The target is a bacterial transcriptional regulator of the LacI family; the sequence shown may be one domain of it.

Target sequence: MRATIRQIAQEAGVSHVTVSHVLRGVDSRTSAETRARVMETAQRLNYIPVKPPTAQNYHVETRVVTLVPEHHDVRYEELDLFTYQGVIEGARRHGYSVLTMVRGEEIPSNGRESLPFLDRSSDGFIFTVSLQEHWASVLDALAHNKVPSVVCYNRNVPQGVAWVDVDNGTAMCQAVEHLVKRGHTRIAYVAGPIDNFNANERRREWSAAMQEQGLDAGEEVIVQGVPDECASNNQAIASVTQMDVTAAVCFNDVLALALWDIAEAQGMSVPHDLSIIGMDNRMAAEERGLSSITHSFIEVGRLAMDAWVELKNGADAAACSKLASVKLVSRESVRSLNSWEPEIHSKPISIPNPLRPFGLDRDLKSEKNHEKSLSTAL

Starting binder, a 64-residue minibinder: MLDDDDFDIEERIDPNGDILFIVNPRRDDPYTYYQVKFVDGKPNPLGKRRLRLLIKVIKRVFKL

Predicted starting complex, target first:
Amino acid sequence: MRATIRQIAQEAGVSHVTVSHVLRGVDSRTSAETRARVMETAQRLNYIPVKPPTAQNYHVETRVVTLVPEHHDVRYEELDLFTYQGVIEGARRHGYSVLTMVRGEEIPSNGRESLPFLDRSSDGFIFTVSLQEHWASVLDALAHNKVPSVVCYNRNVPQGVAWVDVDNGTAMCQAVEHLVKRGHTRIAYVAGPIDNFNANERRREWSAAMQEQGLDAGEEVIVQGVPDECASNNQAIASVTQMDVTAAVCFNDVLALALWDIAEAQGMSVPHDLSIIGMDNRMAAEERGLSSITHSFIEVGRLAMDAWVELKNGADAAACSKLASVKLVSRESVRSLNSWEPEIHSKPISIPNPLRPFGLDRDLKSEKNHEKSLSTAL
Amino acid sequence: MLDDDDFDIEERIDPNGDILFIVNPRRDDPYTYYQVKFVDGKPNPLGKRRLRLLIKVIKRVFKL
């Protein structure tokens, strides 16, 4: 028999409203002594919060899936919009309603952070969050209680949790092949934060793709933060303009567009002096003419819902996990080193050294440790 | 937002004290509903952004 709020109230000597307020940590006028007694009683009784039904939730599936989005994701509204769309489309196809859980900026680290996820208010969860330490404990609890859970954009999940992510290997292969076909052999990489799963995987896959082409992957920089918010991030990006390279592949469009702006500010021309490829295929990439690898955020959302249904129906989490497809969208930010002007007397394109910036010092490119980590979406 | 002609938006407080917005398209789909739940009991700027985002998503999915 599962403990109830009334049983806790009886044993703690308080009203059931008081118990409810204490257990949720909501604005309460309850004394510290009473709060402690309620918490001890709830723990002793193995209380697990249960969502009261609006119609009939005690004895049947809710037919609700809960989406838990990134709480710091203002800069990634496109990812949120299209992933959300994919989940809703998938939920409609499978006959599910969607609840979006919005949490405050602070998640308690008191060992009870998983309780809001165990109240059976839905049939399970889809997460689009960075896997910080407190999410690991929440996901462990969900897996232990056999609550179907899928994580988007991060594959570092506990056993029993499925994931859906971007095919970074294919993405980096496509980017490198695109540049190699156009005569580029000296290519830099602009990496993202070292504590971001996809940034680390793209960096590894970049190196593997370069090696597969017989090319040196030694020219890279690591950008830990927002380009405009920190001088060291701009300095790291700017060091690319001092490298002896003809092209750069960037972790995402944000870094690619920042590199483009910095190159122009130094009197370089994109694509003539430096070719640039980004990732995410944001609207800003299309507007600027940036070549970028698209991965369908909508597809991630659809696959997440498909994986979630498979997991809910008893499939193994590893078997449910999926990679979304990728495609390079070619635009004007990449030039062919093998092309020349369409004239009667065609001449080879003379490739100036695009990375001899005015007055910049290459010694600054080595700032890759101890940078502030960004809370970045994938 | 709350005055959108294509949606019925209902605010509730659930038994846990969390604020719940129920967003229903005014199309003939009575079995599909979408919700935004504010777990810390008060709307906040992030939660309001999420409700606005849900409206955009529903408009795209239902071609409204």

Every structure here is modelled, and every change in binding is a computed estimate, not a measurement.

The first round makes two mutations in the binder's helix, G47Y and L53R. In the starting design, which serves as the first reference, G47 only grazes the target's V102, while L53 lies against D80, L81 and Y84 on a target helix. The double mutant strongly underperforms in silico, and the reference stays. The model gives no reliable placement for either new side chain. A likely factor is that arginine puts a charge where leucine offered a greasy surface to L81 and Y84, but the added tyrosine could also contribute, and this round cannot separate the two.

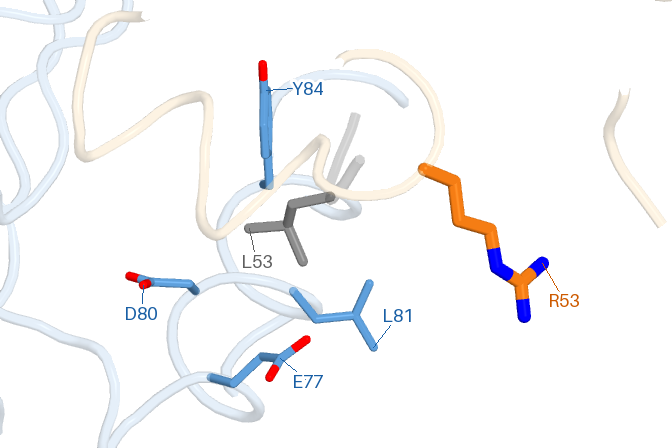
Close-up of L53R, with the old side chain in gray, the new one in orange and the target's E77, D80, L81 and Y84 in blue. Only one of the repeated predictions is pictured each time, with dashes for its possible hydrogen bonds; the description keeps to bonds found in a majority of the models.

The next round tries V39A, at the end of the binder strand that pairs with a target strand. V39 touches M101 and R103 with its side chain, and its backbone hydrogen-bonds with the backbone of V102. The calculation sees almost no difference, so the starting design remains the reference. A39 keeps the backbone bond and the contact with R103 but loses M101. Elsewhere the pose shifts: L53 gains E77, L54 loses Y84 and R60 loses its packing on Q85. Backbone pairing needs no particular side chain, which may be why the smaller residue is tolerated.

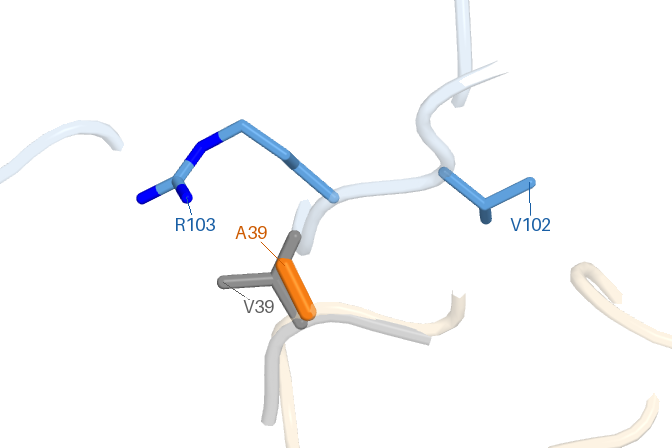
Close-up of V39A, showing the old and new side chains beside the target's V102 and R103.

Round three pairs K37A, in the middle of the same strand, with R60E, near the end of the helix. K37 packs on L99, forms a salt bridge with D119 and shares backbone hydrogen bonds with T100 and V102. R60 lies over L81, F82 and Q85 and also hydrogen-bonds to Q85. The pair is disfavored by the calculation and is not kept. No trustworthy pose shows what A37 or E60 would touch. Alanine cannot carry the charge that pairs with D119, and glutamate reverses the charge at position 60; either change could account for the loss.

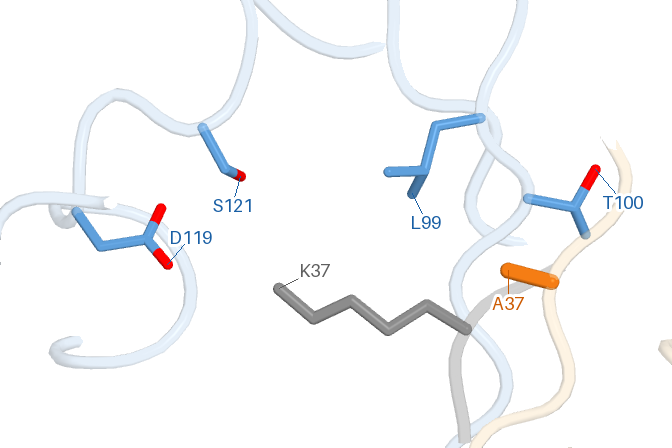
Close-up of K37A, with the target's L99, T100, D119 and S121 drawn around the position.

R49N comes next, on the binder helix. R49 makes only light contact with the target's V74 and E77. Despite that modest footprint, the mutation is strongly disfavored, and the reference is unchanged. The model does not settle on a dependable position for N49. Losing a positive charge near the acidic E77 may matter, but the slight contacts do not explain so large a drop.

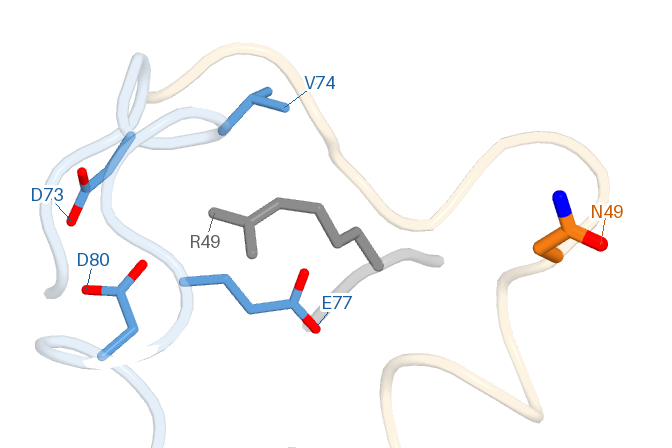
Close-up of R49N, with the target's D73, V74, E77 and D80 drawn.

The fifth round changes V36 to isoleucine, V36I, on the pairing strand. V36 brushes against T100 and V102 of the target. The new version falls far below the reference in the calculation and is dropped. Where I36 would sit cannot be read with confidence. The mutation adds just one carbon to a greasy side chain, so crowding is a possible reason, though the contacts alone do not account for the size of the effect.

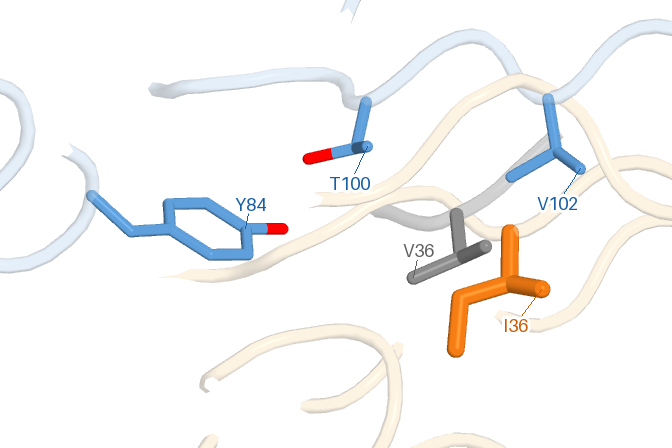
Close-up of V36I, with the target's Y84, T100 and V102 drawn.

P15Y follows, in a binder loop. P15 has no lasting contact with the target. The calculation strongly disfavors the tyrosine, leaving the starting design as the reference. The prediction offers no secure arrangement for Y15, and since the proline touched nothing, the interface contacts cannot explain the result. Proline restricts the backbone, so the change may disturb the binder's own loop.

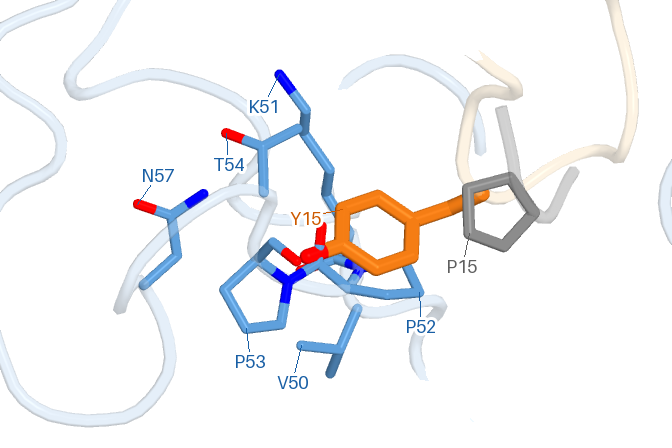
Close-up of P15Y, with the target's V50, K51, P52, P53, T54 and N57 drawn.

In round seven, N44D in a loop is combined with R50I on the helix. N44 lightly touches R103 and G104. R50 packs on P69, D80 and V102, forms a salt bridge with D80 and uses its side chain to hydrogen-bond to the backbone of E70. The double mutant outperforms the starting design in silico and becomes the new reference. I50 rests on P69, H71 and V102, and D44 grazes G104 and E105. The pose moves: L53 picks up E77, while Y33 loses its backbone hydrogen bond to S97. A greasy side chain suits P69 and V102, which may outweigh the lost salt bridge, but the share owed to N44D is unknown.

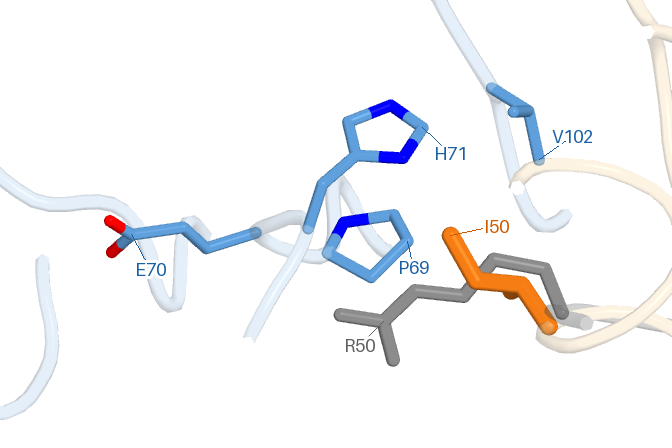
Close-up of R50I, showing both side chains with the target's P69, E70, H71 and V102.

Round eight brings L46R and G47Y together at the start of the helix. In the updated reference, L46 packs on H71 and E105, and G47 lightly touches H71 and V102. The predicted binding is about level with the reference, which therefore stays. R46 keeps both neighbors, hydrogen-bonds to H71 and forms a salt bridge with E105; Y47 finds no stable partner on the target. The pose shifts, and V39 gains a backbone hydrogen bond with G104. The new charge pairing may be offset by what leucine and glycine provided, though the two mutations cannot be judged separately.

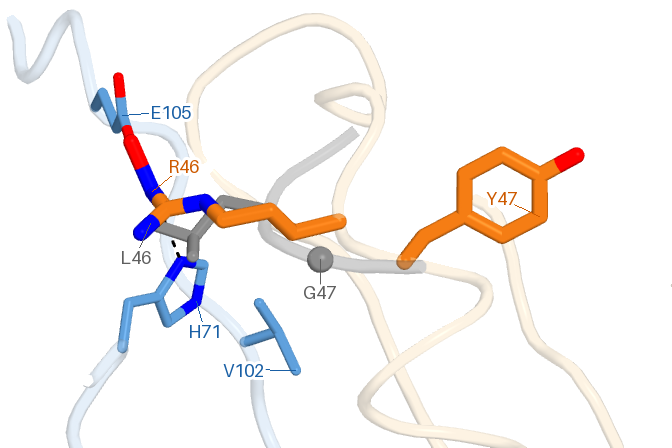
Close-up of L46R and G47Y, with the target's H71, V102 and E105 drawn.

The mutation in this round is Y33K, in the loop just before the pairing strand. Y33 makes slight contact with S97. In silico, lysine performs much as tyrosine does, so the reference does not change. K33 forms backbone hydrogen bonds with S97 and V98, while V61, far along the helix, no longer packs on R92. These gains and losses may balance; the new bonds come from the backbone, not from lysine's charge.

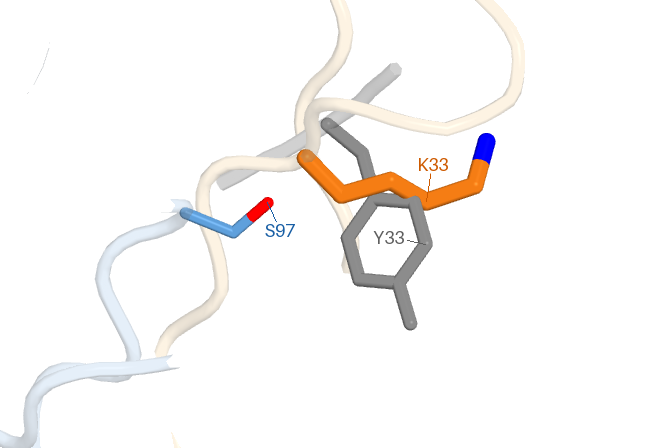
Close-up of Y33K, showing both side chains beside the target's S97.

Y34I moves one residue along, to the start of the strand. Y34 packs on I88 and V98. Replacing it with isoleucine leaves the prediction roughly where it was, and the reference is retained. I34 still meets I88 but gives up V98, and V61 loses R92. A greasy side chain can still cover I88 without an aromatic ring, a plausible reason for the small effect.

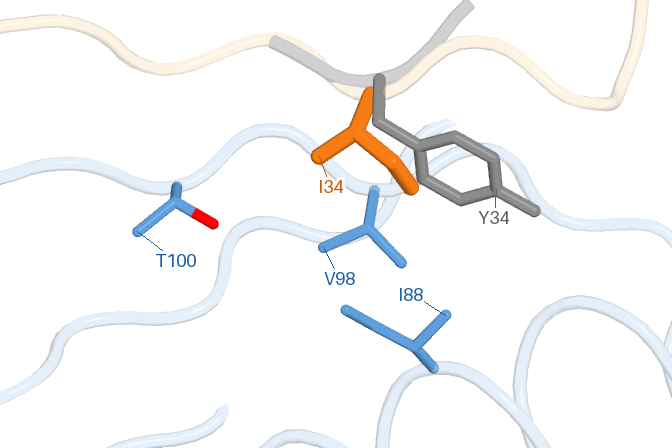
Close-up of Y34I, with the target's I88, V98 and T100 drawn.

Two asparagines enter in round eleven: V36N on the strand and F62N near the end of the helix. V36 lightly touches L99, T100 and V102, and F62 packs on R92. The combination underperforms the reference and is set aside. Neither asparagine can be placed with confidence. Both mutations swap a greasy side chain for a polar one, and F62N also removes an aromatic surface from R92; the loss may come from either site or both.

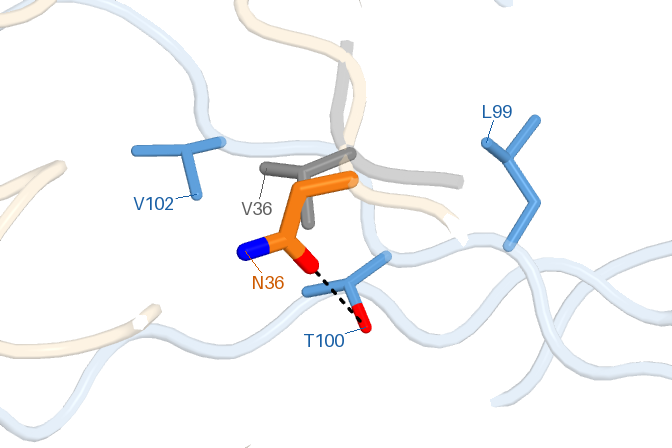
Close-up of V36N, with the target's L99, T100 and V102 drawn.

L53I returns to the middle of the helix. In the current reference, L53 packs on E77, D80, L81 and Y84. Isoleucine is favored by the calculation, and the design carrying it becomes the reference. I53 stays against E77, L81 and Y84 but drops D80. The contact list is therefore slightly shorter and does not explain the gain. Since the two side chains are equally large and similarly greasy, the difference may lie in their branching.

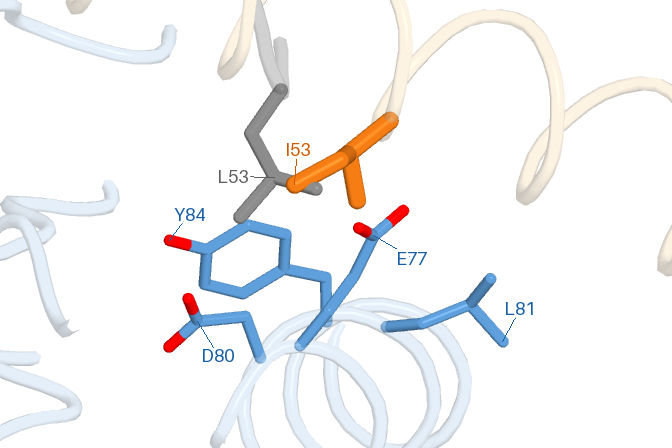
Close-up of L53I, with the target's E77, D80, L81 and Y84 drawn.

Round thirteen joins Y34F on the strand with D44E in the loop. Y34 packs on I88 and V98, and D44 barely reaches G104. Together they are strongly disfavored, so neither is carried forward. F34 keeps both of the tyrosine's neighbors, while E44 has no stable contact. The pose shifts and K37 loses its packing on L99. Loss of the tyrosine's hydroxyl is not a sufficient explanation, because isoleucine lacks it too and was tolerated at this position. The cause stays open.

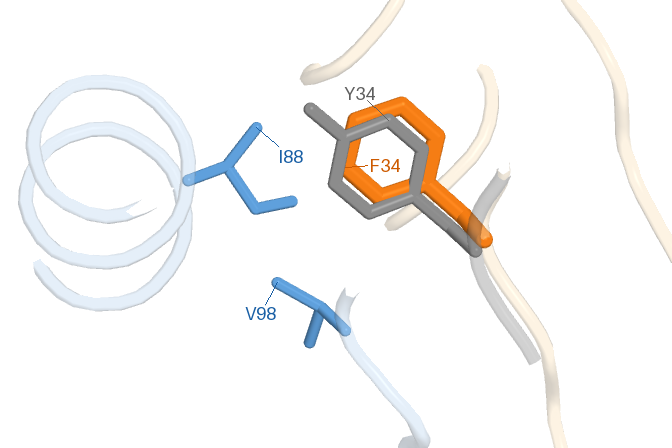
Close-up of Y34F, showing both side chains with the target's I88 and V98.

L54I is tried next, beside I53 on the helix. L54 packs on Y84 and T100. The mutation outperforms the reference in silico and is kept. I54 touches the same two residues, and Y33 regains its backbone hydrogen bond to S97. That bond may help, as may the different branching of an equally greasy side chain, but the local contacts do not show why isoleucine is better.

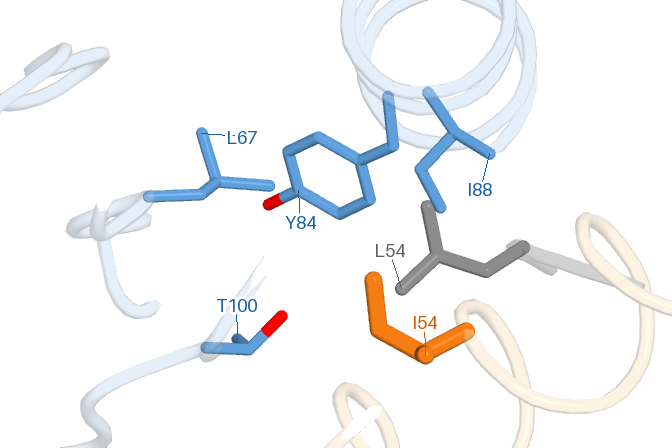
Close-up of L54I, with the target's L67, Y84, I88 and T100 drawn.

This round combines T32Q, in the loop, with Y34F, on the strand. T32 has no steady partner on the target, while Y34 packs on I88 and V98. The pair falls far behind in the calculation, and the reference holds. Q32 now packs on R92 and F34 keeps its two neighbors. The pose shifts: Y31 and V61 gain backbone hydrogen bonds to S97 and R92 respectively, but R60 loses L81, V61 loses its packing on R92, and the binder's R27 comes close to R92. Repulsion between those two positive charges may contribute; the separate effects of T32Q and Y34F are unresolved.

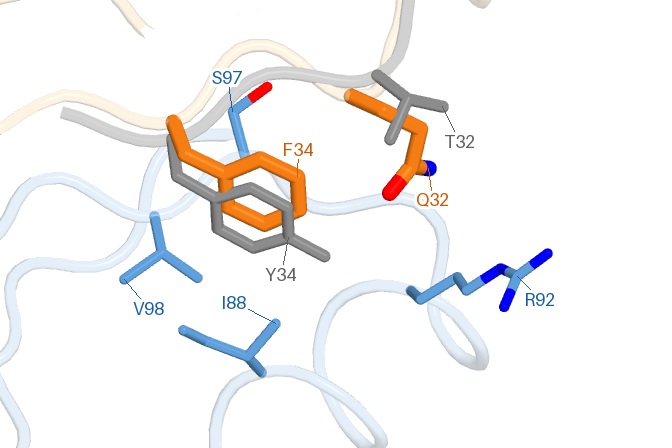
Close-up of Y34F and T32Q, with the target's I88, R92, S97 and V98 drawn.

V39L revisits the end of the strand. V39 packs on M101 and R103 and shares backbone hydrogen bonds with V102 and G104. Leucine is strongly disfavored, and the reference stands. L39 keeps M101, R103 and the bond with V102 but loses the one with G104; the pose shifts, and V61 trades its packing on R92 for a backbone hydrogen bond there. Extra size may be the difficulty, since the smaller alanine was tolerated in the earlier background.

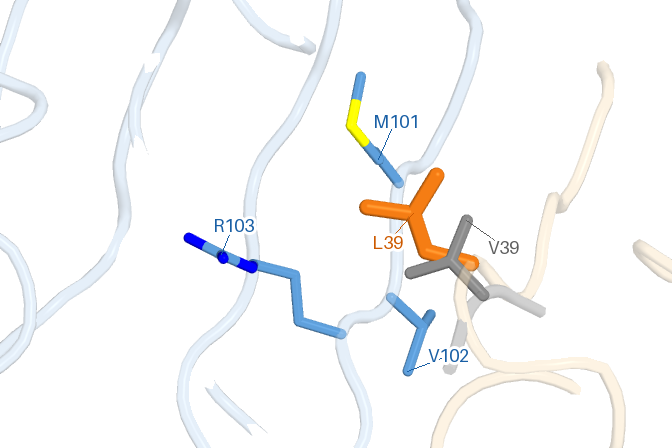
Close-up of V39L, showing both side chains with the target's M101, V102 and R103.

The best design overall is the one reached with L54I. It carries N44D, R50I, L53I and L54I, and its predicted binding is far better than that of the starting design.

Final binder: MLDDDDFDIEERIDPNGDILFIVNPRRDDPYTYYQVKFVDGKPDPLGKRILRIIIKVIKRVFKL

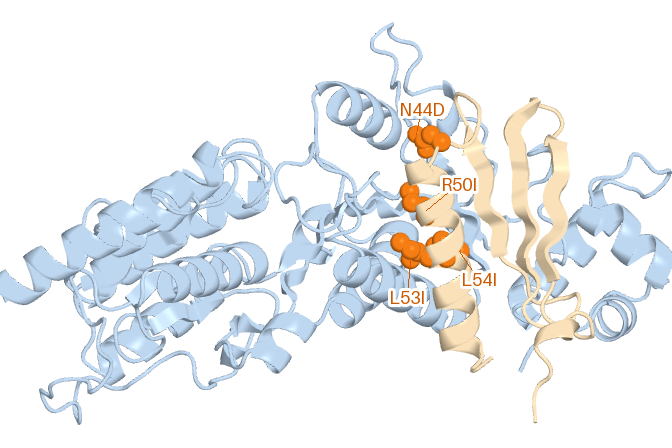
The whole final complex, with the target in pale blue, the binder in pale orange and the side chains that differ from the start as orange spheres.

For this target, the predictions favor a binder that pairs one strand with the target strand around S97 to G104 and lays a helix across the target helix that carries E77 to R92. On the strand, Q35, K37 and V39 supply the backbone pairing. Position 39 accepts valine or alanine, but leucine is best avoided. Valine is the safest choice at 36: isoleucine does badly alone, and asparagine does badly alongside F62N. Position 34 takes tyrosine or isoleucine; phenylalanine fares poorly both times, though always with a second mutation.

On the helix, positions 50, 53 and 54 favor greasy, branched side chains. I50 covers P69 and V102, I53 meets L81 and Y84, and I54 meets Y84 and T100. The evidence for isoleucine is cleanest at 53 and 54, because R50I arrived together with N44D. Arginine at 53 looks risky, although it was tested only with G47Y. R49 is worth keeping, and so is P15, despite its lack of contact with the target. K37 and R60 are sensible to retain, with less certainty about which matters more. Position 33 has more freedom, since lysine does about as well as tyrosine. A new salt bridge is no guarantee of improvement: the one R46 makes with E105 brings no clear gain, and the design improves even as R50's bridge to D80 is lost.